Side chains at a nanobody's interface with YbaB

The target is YbaB, a nucleoid-associated protein from Mycobacteriaceae. Its site is a mostly helical surface with an adjoining loop.

Target sequence: MDSILQSAWDDQPRRAERNASSFEAEQGEIFRRVQRQGGEAEDQGGLVKVTVDARGRVESIHLDPRLSATEMQKLGPHIAAVCANAFDQRVEQIGKIVAANADYLDQKVVDEVAALTRWLRGK

Starting nanobody: QLQLVESGGGLVQAGGSLRLSCTASGSALRMGWFRQGPGKEREFVAVINWIDGYPYYVDSVKGRFTISRDNAKNTLYLQMNSLKSEDTAVYYCAARTESNRYNWYWGKGTRVTVSS

The target's helices present S22, F23, A25, E26, E29, I30, R32, R33, R36, A100 and N101, and its loop adds D103 and Y104. Numbering is sequential along each chain, with no antibody scheme. All structures and binding outcomes here are computed, not measured. Each design modifies the current lead, initially the starting nanobody.

1. What does Y54→I/R96→G/Y102→R do? In CDR2, Y54 hydrogen-bonds to target E29 and R36 and lies against R33. In CDR3, R96 pairs with target E26 and hydrogen-bonds to target Y104, while Y102 grazes target A16. Computed binding falls sharply, leaving no reliable pose. Removing polar contacts from both loops is a plausible cause.

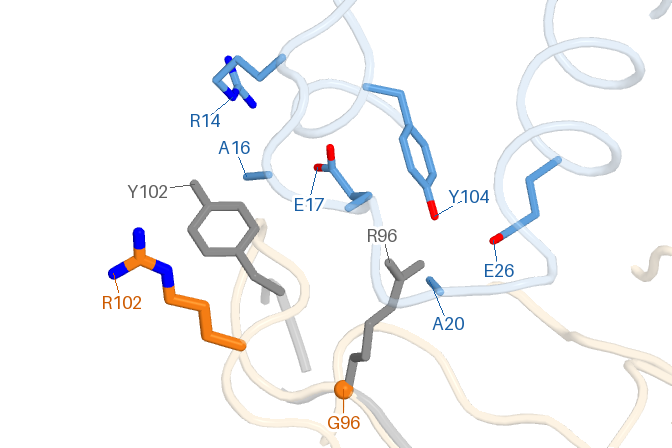
Y102→R and R96→G near target A16, E26 and Y104, with old side chains gray, new ones orange and target residues blue. Throughout, dashed lines are the polar contacts of just the one model drawn; the discussion ignores those that don't recur across predictions.

2. Does keeping a ring at 54 matter in I51→N/Y54→F/Y102→R? I51, in CDR2, rests on target A100. The predicted loss is large, and the binder's placement is uncertain. Phenylalanine lacks the hydrogen-bonding hydroxyl, and polar asparagine may suit alanine poorly.

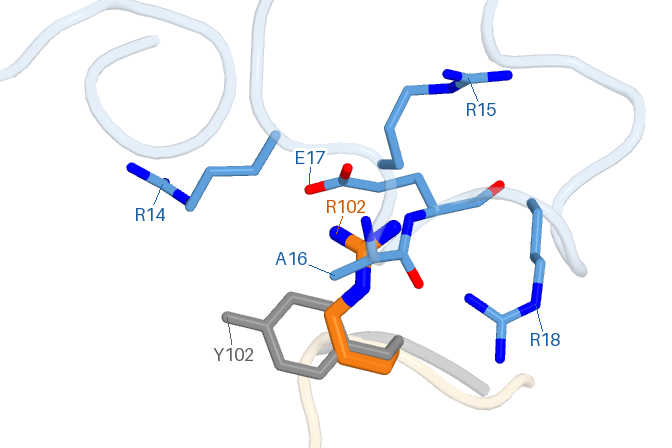
Y102→R near target R14, A16 and E17.

3. How about Y54→N/Y56→N/R101→F? Y56, just beyond CDR2, covers target E26, E29 and I30 and hydrogen-bonds to R33; CDR3's R101 touches target D103. This is expected to hurt badly, and no dependable pose emerges. Asparagines are probably too short to replace the tyrosines along the helix.

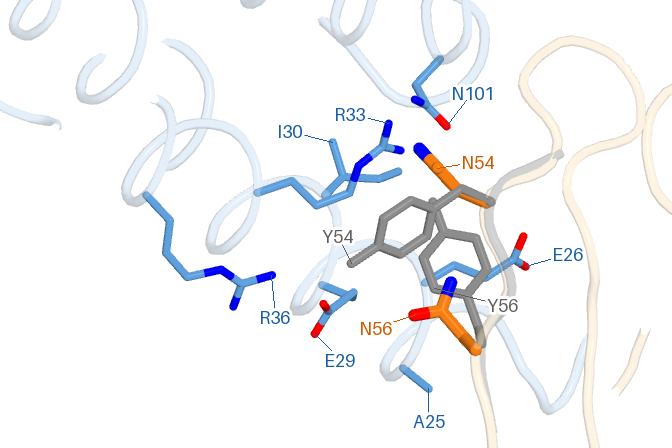
Y54→N and Y56→N near target E29, R33 and R36.

4. What follows from Y54→F/R101→P/Y102→R, at positions facing target E29, D103 and A16, respectively? Computed binding drops steeply, with no trustworthy contacts to inspect. The missing hydroxyl could contribute, as could proline's constraint on CDR3.

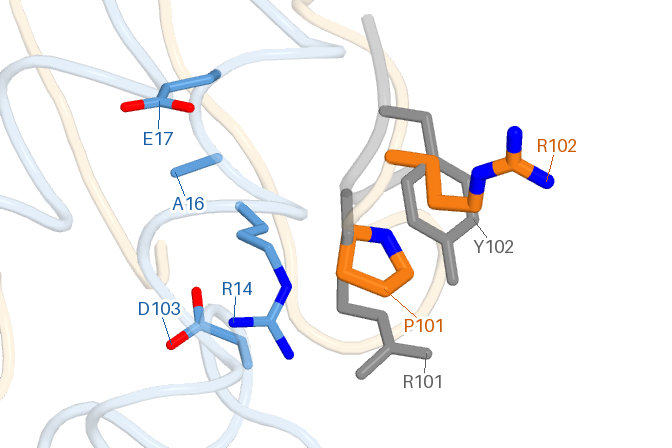
R101→P and Y102→R near target A16 and D103.

5. Where does R30→K/N49→Y/Y54→A take us? Besides the helix-facing tyrosine, it changes CDR1's R30, which bridges target E26 and D103, and CDR2's N49, which hydrogen-bonds to the target's A100 backbone. Both also bond to target N101. The result is a large predicted loss and an unresolved pose. Lysine may not reproduce arginine's network, tyrosine may crowd position 49, and alanine leaves little to contact the helix.

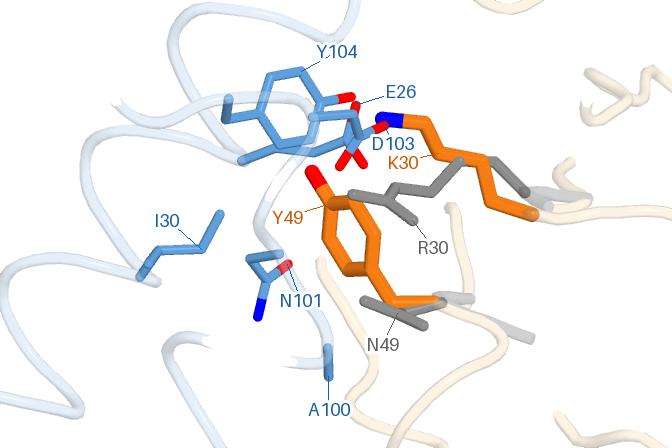
R30→K and N49→Y near target E26, A100, N101 and D103.

6. And L29→S/Y54→F/R96→G? CDR1's L29 only brushes target D103, whereas Y54 and R96 engage the target's glutamates. Computed binding goes down, though less steeply than in the preceding designs, and placement is again uncertain. Losing the hydroxyl and the salt bridge to target E26 could account for it.

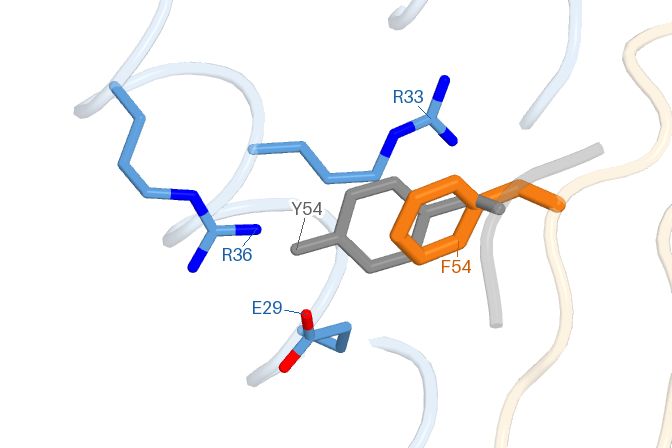
Y54→F near target E29, R33 and R36.

7. What should we expect of L29→I/Y102→R/Y105→V? L29 and Y102 scarcely reach the target, and Y105, ending CDR3, has no lasting contact. Computed binding rises sharply, and this becomes the current lead. None of the new side chains holds a steady contact. Elsewhere, binder F44 gains target A25, Y56 bonds to target N101, and R101 replaces R30 as the salt-bridge partner of target D103, while I51 leaves target A100. The effect seems indirect, and the contacts do not reveal which substitution is responsible.

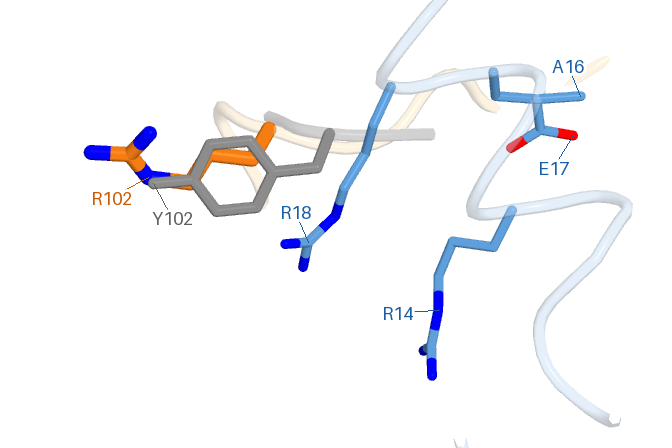
Y102→R near target R14, A16 and E17.

8. How does V47→P/Y54→L/Y56→L fare? V47, just before CDR2, sits against target E26, and the tyrosines hydrogen-bond along the same helix. It is expected to hurt greatly, and no convincing pose is found. Leucine side chains cannot make those bonds, and proline may distort the binder's strand.

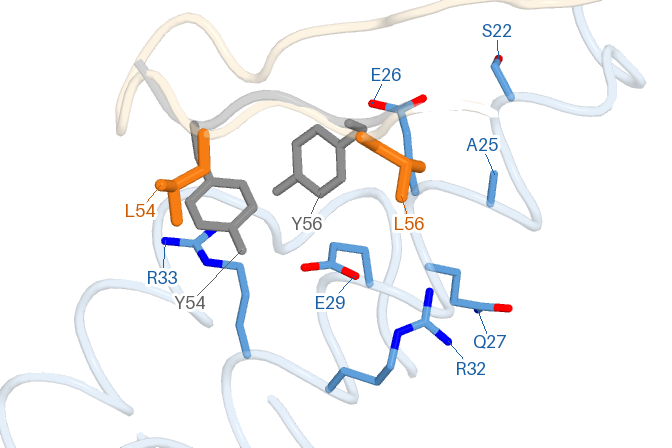
Y54→L and Y56→L near target E26, E29 and R33.

9. What happens with I29→L/V47→K/E98→R? V47 touches target E26, while neither I29 nor CDR3's E98 has a stable partner. There is a predicted gain, and all three substitutions enter the current lead. In a shifted pose, K47 forms salt bridges with target E26 and E29, R98 pairs with target D103, and L29 rests on target D103 and Y104. Added positive charge plausibly suits these acidic patches, though no substitution is tested alone.

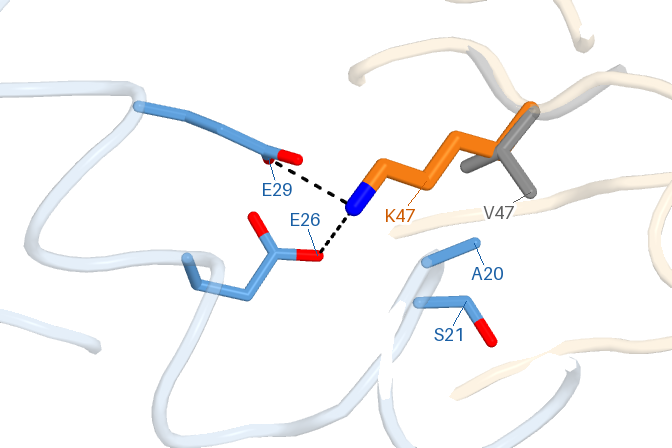
V47→K near target E26 and E29.

10. Which way does R101→I/R102→Y/V105→Y go? R101 now lies against target F23 and Y104 and hydrogen-bonds to the target's D103 backbone. R102 contacts target F23 and pairs with E24; binder V105 has no regular contact. Computed binding goes down. I101 keeps the packing, Y102 meets target R18 and F23, and Y105 finds no steady partner. The lost polar contacts may matter in this pose, but so may an indirect effect of position 105.

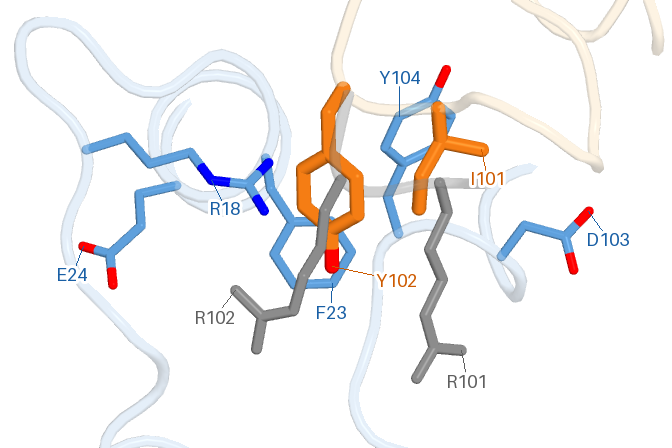
R101→I and R102→Y near target F23, E24 and Y104.

11. What of Y54→Q/R98→I/R102→I? In the current lead, Y54 leans on target R33, and the arginines pair with target D103 and E24. The predicted loss is large, with no credible pose. Isoleucine cannot form either salt bridge, and glutamine may be a poor stand-in for a ring.

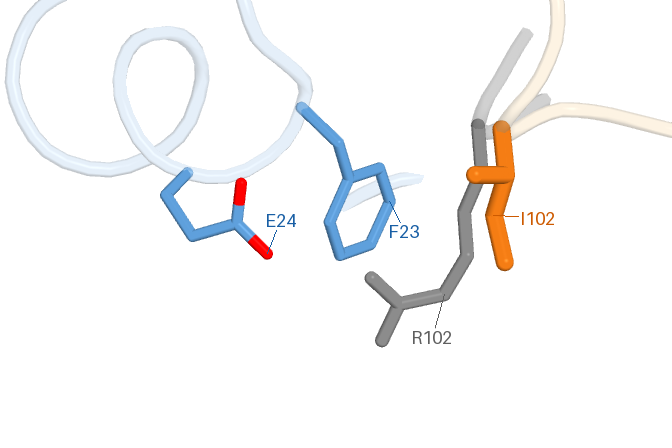
R102→I near target F23 and E24.

12. How does the interface respond to I51→V/Y54→P/R96→Q? I51 and Y54 touch target A100 and R33, while R96 engages target E26 and the S21 backbone. Computed binding falls heavily, leaving the pose undetermined. Proline may bend CDR2, and glutamine lacks the charge to pair with glutamate.

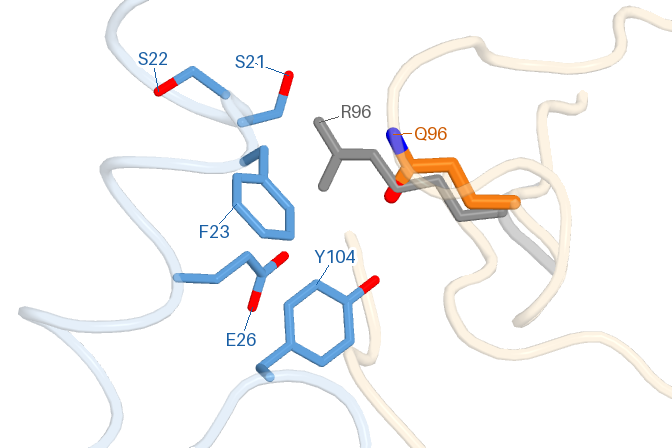
R96→Q near target S21 and E26.

13. What comes of R30→K/N49→Y/I51→R? R30 contacts target E26, N101 and Y104, N49 bonds to target A100 and N101, and I51 rests on that same alanine. This is expected to hurt substantially. The pose moves: K30 retains target E26, Y49 reaches target E29, I30 and Y104, and R51 pairs with target D103. However, positions 30 and 49 give up their bonds to target N101, and K47 loses its bridge to target E26. The new contacts apparently cannot compensate for the old network.

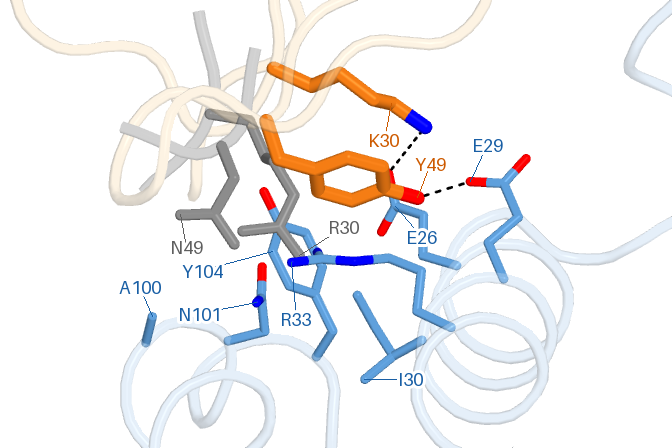
R30→K and N49→Y near target E26, E29 and N101.

14. Suppose we make Y54→E/R102→Y/W104→Y in the binder: what then? The old residues meet target R33, the F23 and E24 pair, and S21, respectively. A large predicted loss follows, without a reliable placement. Glutamate at 54 removes the ring and may be repelled by target E29.

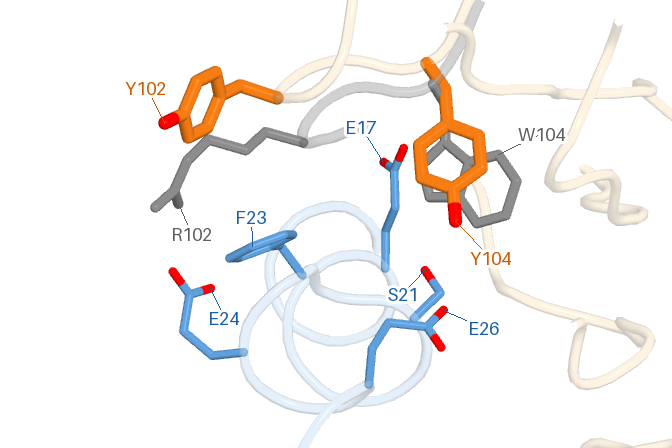
Binder R102→Y and W104→Y near target S21, F23 and E24.

15. What is the effect of Y54→M/Y56→I/R102→K? The tyrosines lie on target R33 and E29, and R102 pairs with target E24. Computed binding goes far down, and the pose is unsettled. Since lysine preserves the charge, the missing aromatic side chains seem the likelier cause.

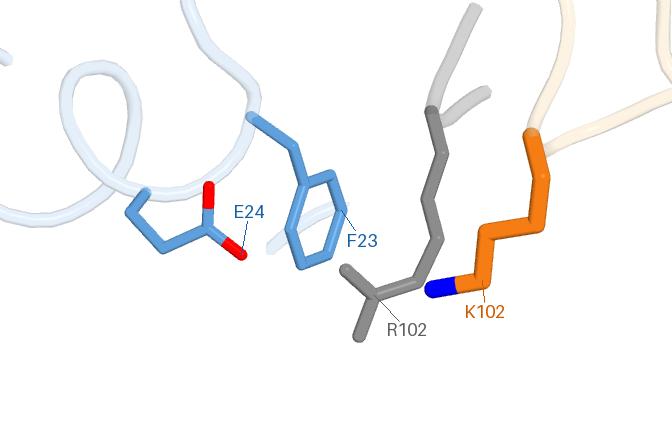
R102→K near target F23 and E24.

16. How does K47→V/R101→I/R102→Y compare? K47 bridges target E26 and E29, while the arginines engage target F23, E24, D103 and Y104. It is expected to help, and becomes the current lead. As the pose shifts, V47 rests on target E26 and Y102 on target F23. I101 contacts target Y104 through packing and a backbone hydrogen bond, and Y54 regains its bond to target E29. The same substitutions at 101 and 102 accompany a predicted loss in design 10, so the difference lies with valine at 47, at 105, or both.

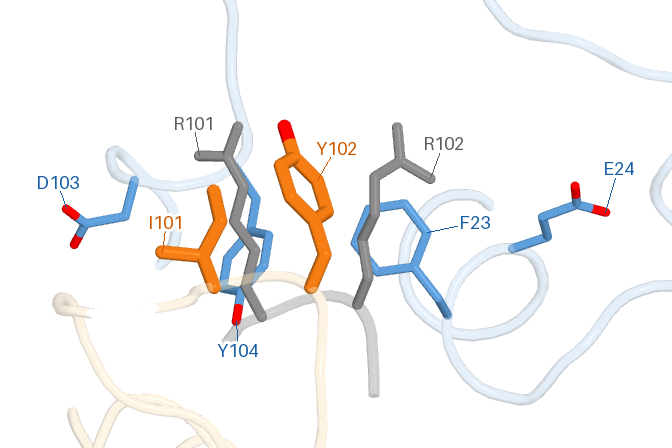
R101→I and R102→Y near target F23, D103 and Y104.

Design 16 ranks best overall, a large predicted gain over the start, from which it differs by E98→R/R101→I/Y105→V.

Final sequence: QLQLVESGGGLVQAGGSLRLSCTASGSALRMGWFRQGPGKEREFVAVINWIDGYPYYVDSVKGRFTISRDNAKNTLYLQMNSLKSEDTAVYYCAARTRSNIYNWVWGKGTRVTVSS

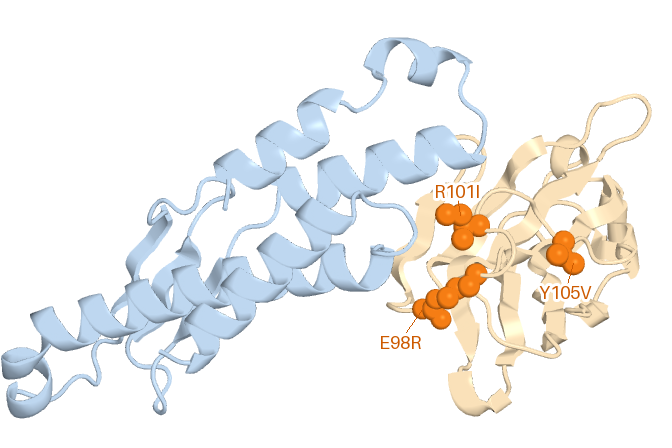
The final complex, with the target pale blue, the binder pale orange and side chains differing from the start as orange spheres.

What, then, does this target want? The predictions favor binder arginines at 30 and 96 for target E26 and at 98 for target D103, with D52 opposite target R33. They favor a compact hydrogen-bonding N49 beside target A100 and N101, and tyrosines at 54 and 56 along the helix. Nonpolar packing completes the interface: L29 and I101 on target Y104, I51 on target A100, and Y102 on target F23. The best design also has valines at 47 and 105.

The predictions argue against stripping the arginines at 30 and 96, enlarging 49 or introducing prolines at the interface. Above all, every design that replaces Y54, even with phenylalanine, loses computed binding and a reliable pose. Each of those designs carries other substitutions too, so these warnings remain inferences.